Nanobody swaps against a Haloactinospora alba excisionase family protein

The target was an excisionase family DNA binding protein from Haloactinospora alba, or possibly one domain of it. Its site combined hydrophobic helical surfaces with acidic residues, histidines and neighbouring loops.

Target sequence: MSIPHSWPAPLLRPGDVAEVFGVTTSTVNVWVREGRLSPVVVTPGGHRRFLPDDVHTLLAAIHHQDGGGQA

Starting nanobody: QVQLQESGGGLVQPGGSLRLSCAASGSIFSRSAMGWYRQPPGKQREWVATIIRIGFAFYADSVKGRFAISRDNAKNTVYLQMNDLKPEDTAVYYCNAVRGGAHSWGQGTQVTVSS

Predicted structure:
């Protein structure tokens, strides 16, 4: 069956997350280990997937700290 | 050497629209998340929007629903469509590219929303 799999919301790969923040996938792995970001799915092959909303929350928090707010 | 160049800024009345453009070198564009930041008068630079190569876009809460970021990979260009502009959107808008922790910035384009 060649029909694309469709999920209720698009999911991000670790490389996509790394791209959002301008970091490496190693950094993303650290964030997962530290509980700062959690995958919503781990595939049978061990590949992590992330909700865009969870990534947005982390992105907004980081930019609030770095780009314009009081620490 | 100029690797990011913004254009499209100007003076607009509240409720109006502008589209900003940012031309990037192919090596920066193809390897980077692209985005927009802005610096309001007398304030620190603040994040506005980010778009990654596969087309997911992320927005600051203050602009969500009013601004739309897009990218044209064939032209190595990123856009910011700004609708329903408000006086608080007045700022110098900077194009940004990020790869591996390294930020590249354009020179900025002024957007002024005056009542």
């Amino acid at each position: 069956m060649s029909i694309p799999h469709s999920w209720p919301a698009p999911l991000l790969r670790p490389g996509d997350v790394a791209e959002v923040f301008g970091v490496t996938t190693s950094t993303v792995n650290v964030w997962v280990r530290e509980g700062r970001l959690s995958p919503v799915v781990v595939t049978p092959g061990g590949h992590r997937r992330f909700l865009p909303d969870d990534v947005h929350t982390l992105l907004a928090a980081i930019h609030h700290q770095d780009g314009g707010g009081q620490a | 050497q100029v690797q990011l160049q913004e254009s499209g800024g100007g003076l607009v009345q509240p409720g109006g629209s502008l589209r900003l453009s940012c031309a990037a070198s192919g090596s920066i564009f193809s390897r980077s998340a692209m985005g927009w930041y802005r610096q309001p008068p007398g304030k620190q630079r603040e994040w506005v929007a980010t778009i990654i190569r596969i087309g997911f876009a992320f927005y600051a809460d203050s602009v969500k629903g009013r601004f739309a970021i897009s990218r044209d990979n064939a032209k190595n260009t990123v856009y910011l469509q700004m609708n329903d502009l408000k006086p608080e959107d007045t700022a110098v808008y900077y194009c940004n590219a990020v790869r591996g922790g390294a930020h590249s910035w354009g020179q900025g384009t002024q957007v002024t929303v005056s009542s």

All structures and outcomes here were predictions, with no measured affinities behind them. Numbering ran sequentially along each chain, not by an antibody scheme.

Initially, the binder's CDR2 laid I52, F56 and F58 across a patch including target L12, V20, P52 and L59, while binder R53 formed a salt bridge with target E19. Framework Y37 and W47 met target H63, and CDR3 reached target G22. Each mutant was built on and compared with the working design, the best so far.

1. S32P in CDR1, F56Y in CDR2 and R99S in CDR3 together ranked lower. Binder F56 had rested against target P10, L12 and P52, whereas the other two positions had little or no contact. A hydroxyl may have suited that nonpolar patch poorly, or proline may have strained CDR1, but no reliable pose emerged to check.

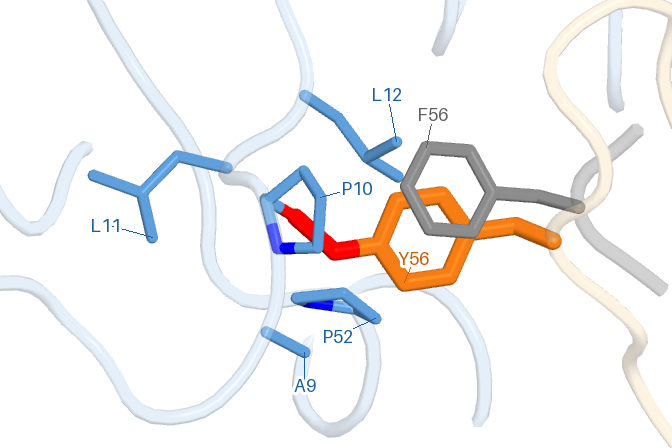
F56Y near target P10, L12 and P52, with the old side chain gray, the new one orange and target residues blue. Dashes in these pictures mark polar contacts in a single prediction; the description keeps to bonds found in a majority of the models.

2. A33L, alone in CDR1, ranked lower. The alanine had sat against target E19, and the leucine mutant could not be placed with confidence. A branched, larger side chain was perhaps awkward so close to the helix.

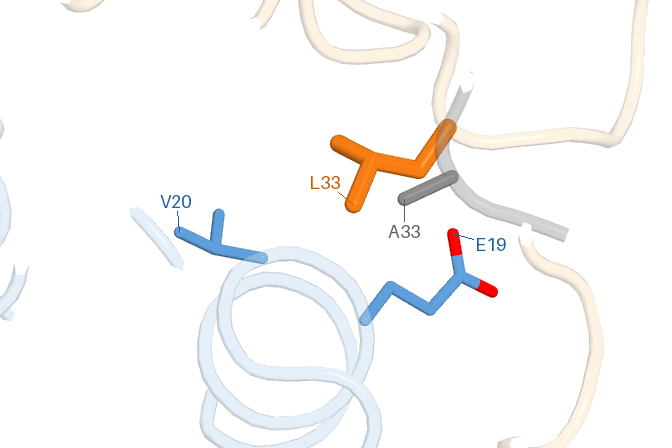
A33L beside target E19 and V20.

3. The CDR2 swaps I52V, F56Y and F58L lowered the ranking. Binder I52 had met target E19 and V20, and F58 had covered target V20, V55, H56 and L59. Shrinking both plausibly cost hydrophobic packing, although the new pose was uncertain and tyrosine could have contributed.

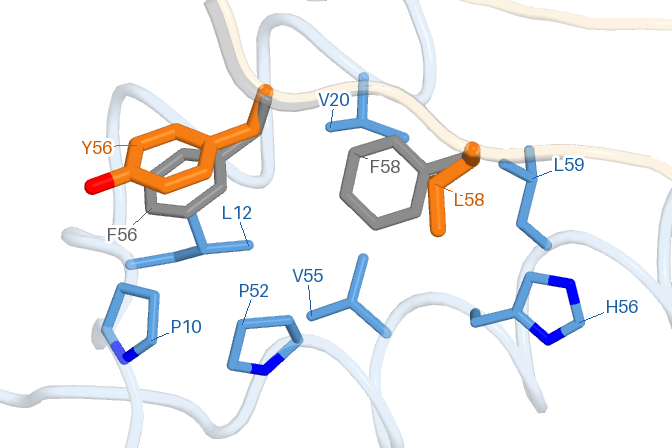
F58L and F56Y overlaid on the earlier pose, near target L12, V20, P52 and L59.

4. Combining I52F and I54Y in CDR2 with G100Q in CDR3 gave a mutant that ranked lower. Binder I54 and G100 had only grazed target D16 and G22, respectively. Crowding at the more closely packed position 52 was one possible cause, but no dependable pose supported it.

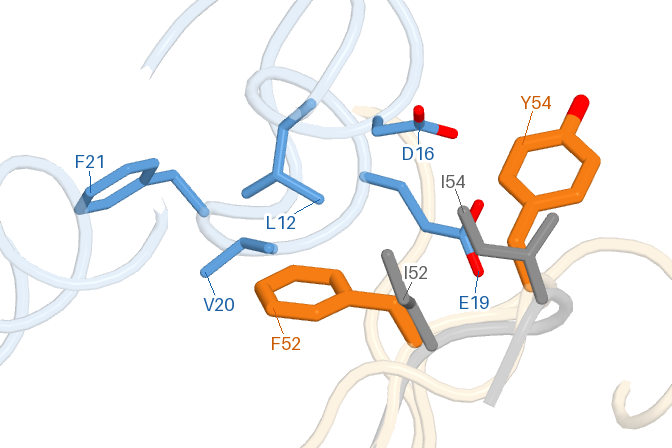
I52F and I54Y overlaid on the earlier pose, near target D16, E19 and V20.

5. With F58K in CDR2 and V98T in CDR3, the nanobody ranked lower. Its placement was unresolved. Lysine replaced the ring lying on target V20, V55 and L59, probably an unfavorable setting for a charge, while threonine added polarity where valine had met target G22.

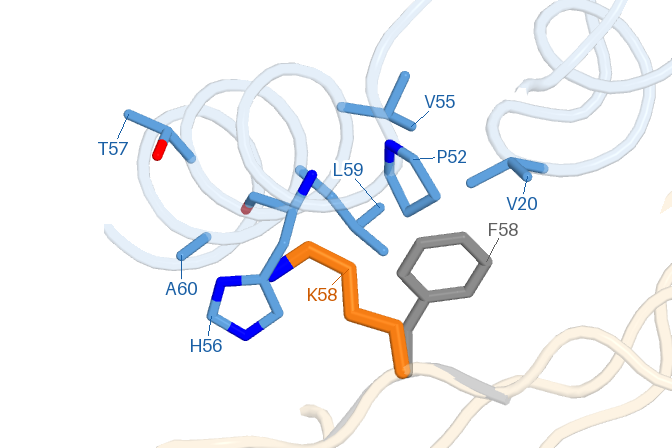
F58K overlaid on the earlier pose, among target V20, V55, H56 and L59.

6. The CDR2 pair I52F and F56M ranked lower. Both positions stayed hydrophobic, yet their former contacts, around target V20 and L12 respectively, could not be confirmed in a trustworthy pose. Shape apparently mattered as well as oiliness. The starting nanobody remained the working design.

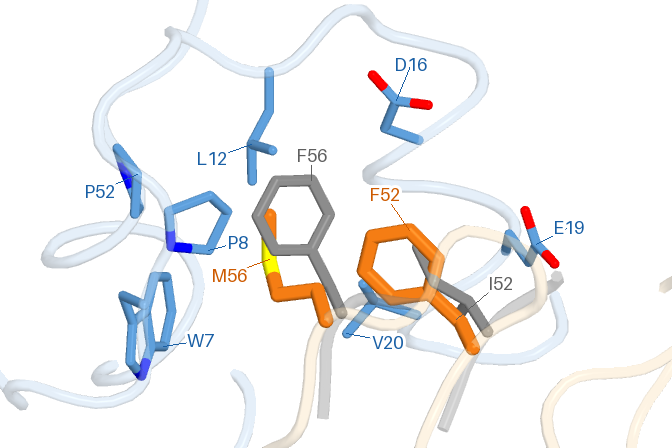
I52F and F56M near target L12, E19, V20 and P52.

7. G100E and G101N in CDR3 ranked higher, and this mutant became the working design. Binder N101 kept the backbone hydrogen bond to target G22, while E100 extended a light touch on that glycine to target V23 and T24. Replacing flexible glycines may have steadied the loop, though neither swap was tested alone.

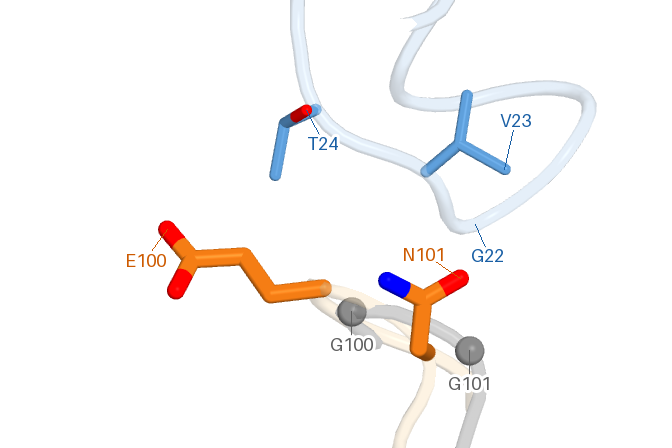
G101N and G100E beside target G22, V23 and T24.

8. F56H in CDR2, with V98L and E100L in CDR3, ranked higher, and all three were carried forward. Binder L98 reached target F21 as well as G22, and L100 gained a backbone hydrogen bond to target G22. Binder H56 stayed against target P52 but lost L12. A closer CDR3 fit may have outweighed that loss, but the individual effects were not separable.

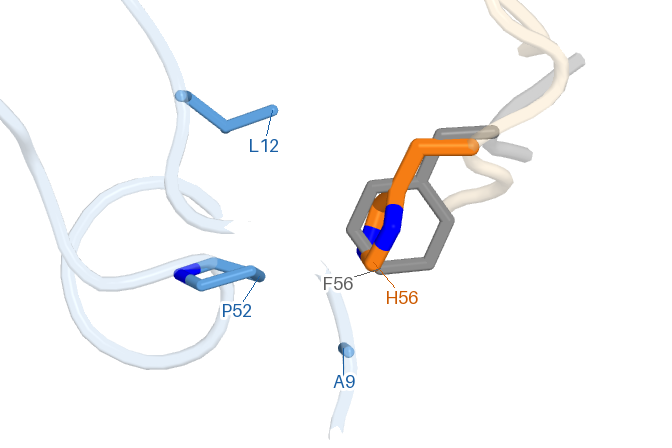
F56H near target A9, L12 and P52.

9. The single CDR3 swap L98F ranked far lower. Leucine had fitted against target F21 and G22, whereas phenylalanine left no credible pose. The position had accepted a step up from valine, so a rigid ring probably exceeded the available room or had the wrong shape.

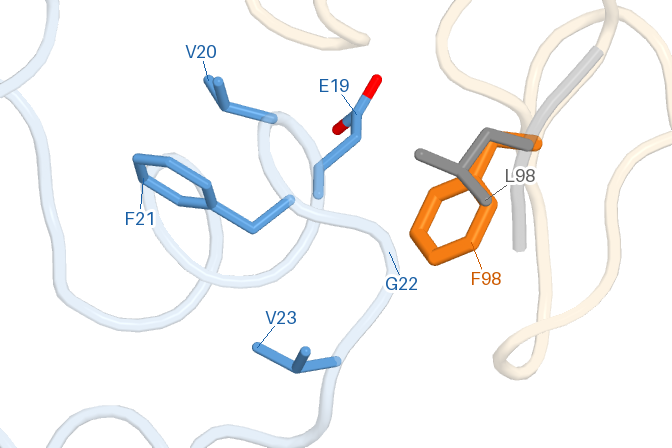
L98F overlaid on the earlier pose, beside target F21 and G22.

10. I54T in CDR2 ranked higher and joined the working design. Isoleucine had brushed target L12 and D16; threonine brushed target R13 and D16. Such light contacts explained little, but a small polar side chain plausibly suited this charged rim better.

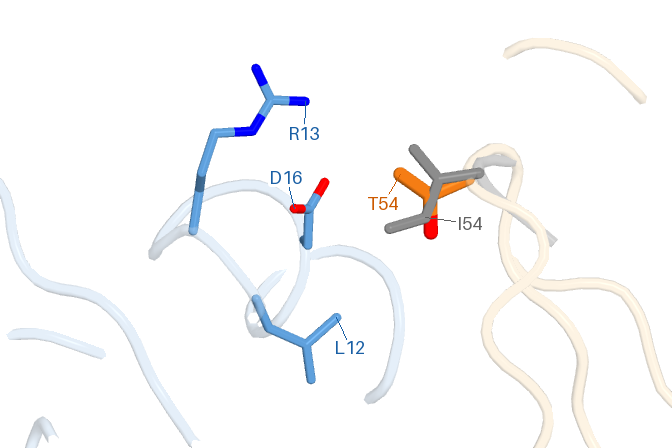
I54T near target L12, R13 and D16.

11. T50W in CDR2 sent the ranking far lower. Threonine had only skimmed target V20, and the tryptophan mutant had no well-defined placement. Light contact evidently did not guarantee space for a large ring.

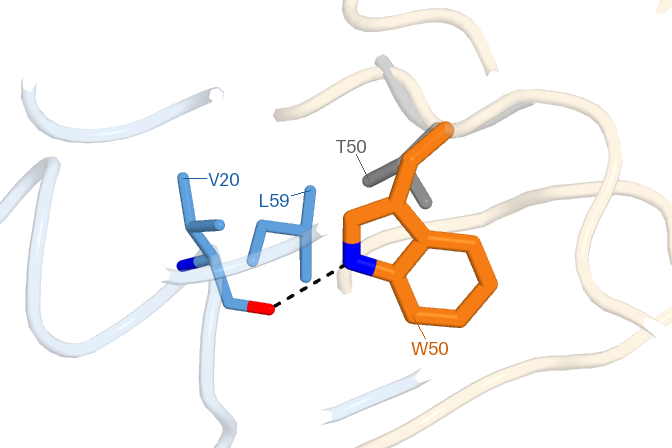
T50W near target V20 and L59.

12. A mutant carrying S32Q and A33M in CDR1 and T50K in CDR2 ranked far lower. Binder Q32 and M33 kept their predecessors' contacts around target E19. Binder K50 reached target L59 and H63 and hydrogen-bonded to the backbone of target A71. These added contacts did not explain the drop, although partly burying lysine's charge might have been costly.

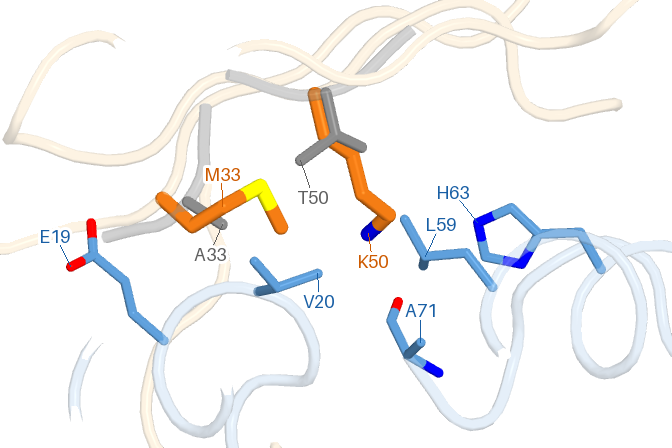
T50K and A33M with target E19, V20, L59, H63 and A71.

13. A33P, Y59F and R99T, one in each CDR, ranked far lower and gave no reliable pose. Binder A33 had lain against target E19 and V20, while R99 had scarcely met target G22. Binder Y59 had bonded to target H56 through its backbone, which phenylalanine could also do. Distortion of CDR1 by proline was therefore a reasonable but unproven suspect.

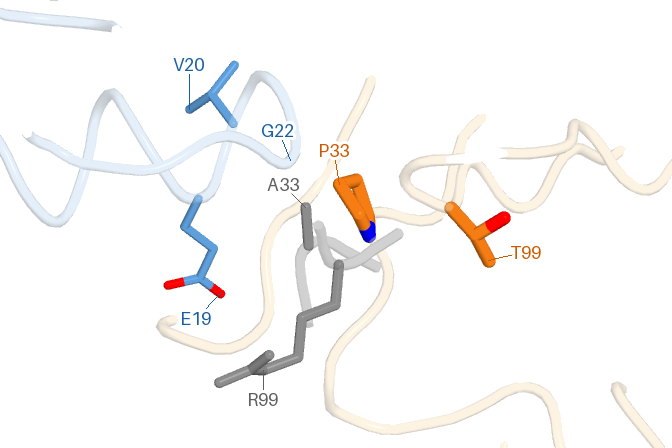
A33P and R99T near target E19, V20 and G22.

14. S32F in CDR1, I52L in CDR2 and L98W in CDR3 together ranked far lower. Binder I52 had nestled against target D16, E19 and V20, and L98 against target F21 and G22; the new arrangement was uncertain. Trouble with tryptophan would have matched the L98F result, though the other swaps could also have hurt.

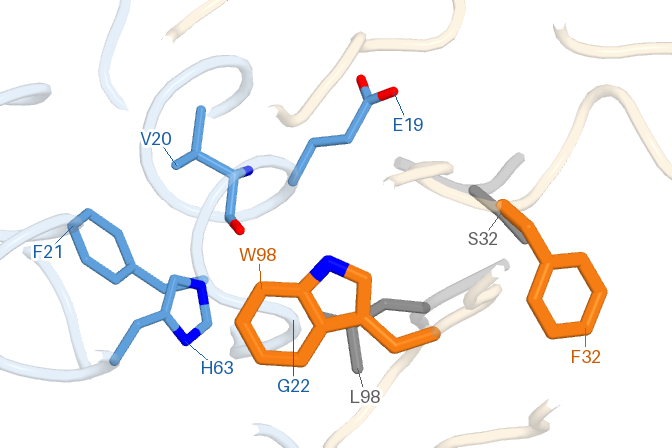
L98W and S32F near target E19, F21 and G22.

15. The ranking was far lower for S32P and A33G in CDR1 with Y59L in CDR2. Binder G33 traded side-chain packing for a backbone hydrogen bond to target E19, binder L59 kept the backbone bond to target H56, and framework W47 gained target A60. However, binder L100 and N101 both lost their backbone bonds to target G22, suggesting that changes elsewhere had unseated CDR3.

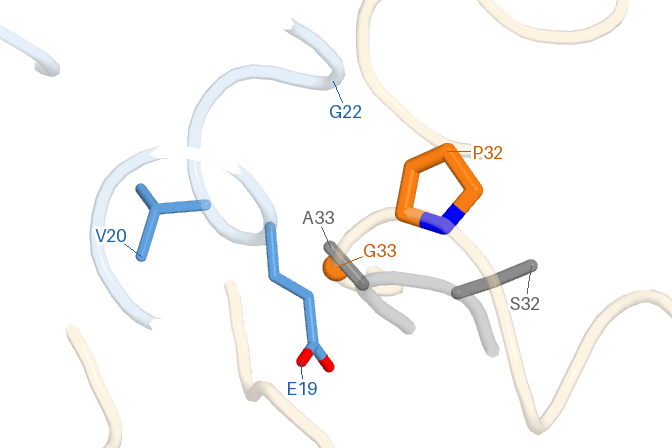
A33G and S32P near target E19, V20 and G22.

16. A102R in CDR3 ranked about the same and was not kept. Neither alanine nor arginine made lasting contact with the target, which probably explained the indifference. A new contact between binder H103 and target A71 brought no clear benefit.

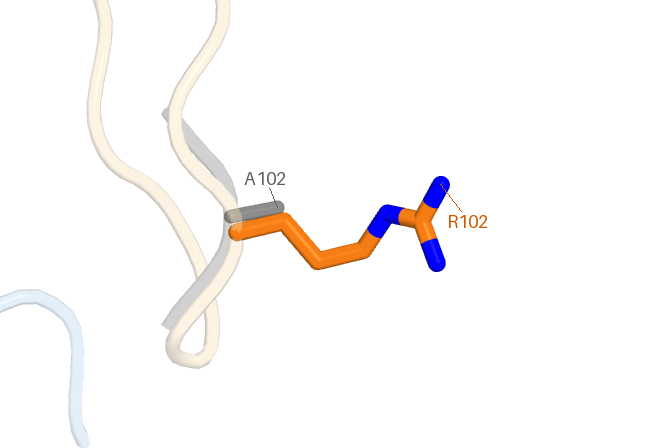
A102R, with no target residue close enough to be drawn.

The best design overall was mutant 10, carrying I54T, F56H, V98L, G100L and G101N relative to the start. It ranked far higher than the starting nanobody, and its predicted interface was moderately confident. In this model, binder H56 lay against target L12 and hydrogen-bonded to the backbone of target P10, unlike in mutant 8, so its exact role remained uncertain.

Final nanobody: QVQLQESGGGLVQPGGSLRLSCAASGSIFSRSAMGWYRQPPGKQREWVATIIRTGHAFYADSVKGRFAISRDNAKNTVYLQMNDLKPEDTAVYYCNALRLNAHSWGQGTQVTVSS

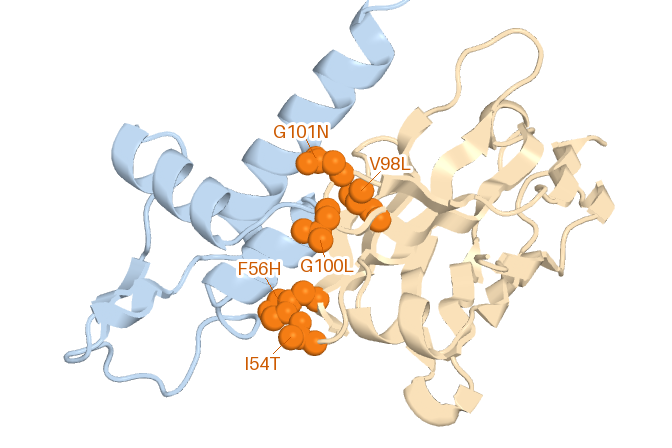
The whole final complex, with the target pale blue, the binder pale orange and side chains that differ from the start as orange spheres.

For this target, the predictions favored a hydrophobic center: binder I52 against target V20, aromatic F58 across target V20, V55 and L59, and framework Y37 and W47 on target H63. Binder R53 supplied a positive partner for target E19, beside a compact A33. At the edge, polar threonine was preferred at binder position 54, and histidine was accommodated at 56. The favored CDR3 placed aliphatic L98 against target F21 and held target G22 through the backbones of binder residues 100 and 101.

The clearest things to avoid were leucine at binder position 33, tryptophan at 50 and an aromatic ring at 98. Combined swaps also argued, less directly, against lysine at 50 or 58, reshaping I52, proline in CDR1, and changes that cost CDR3 its backbone bonds to the target.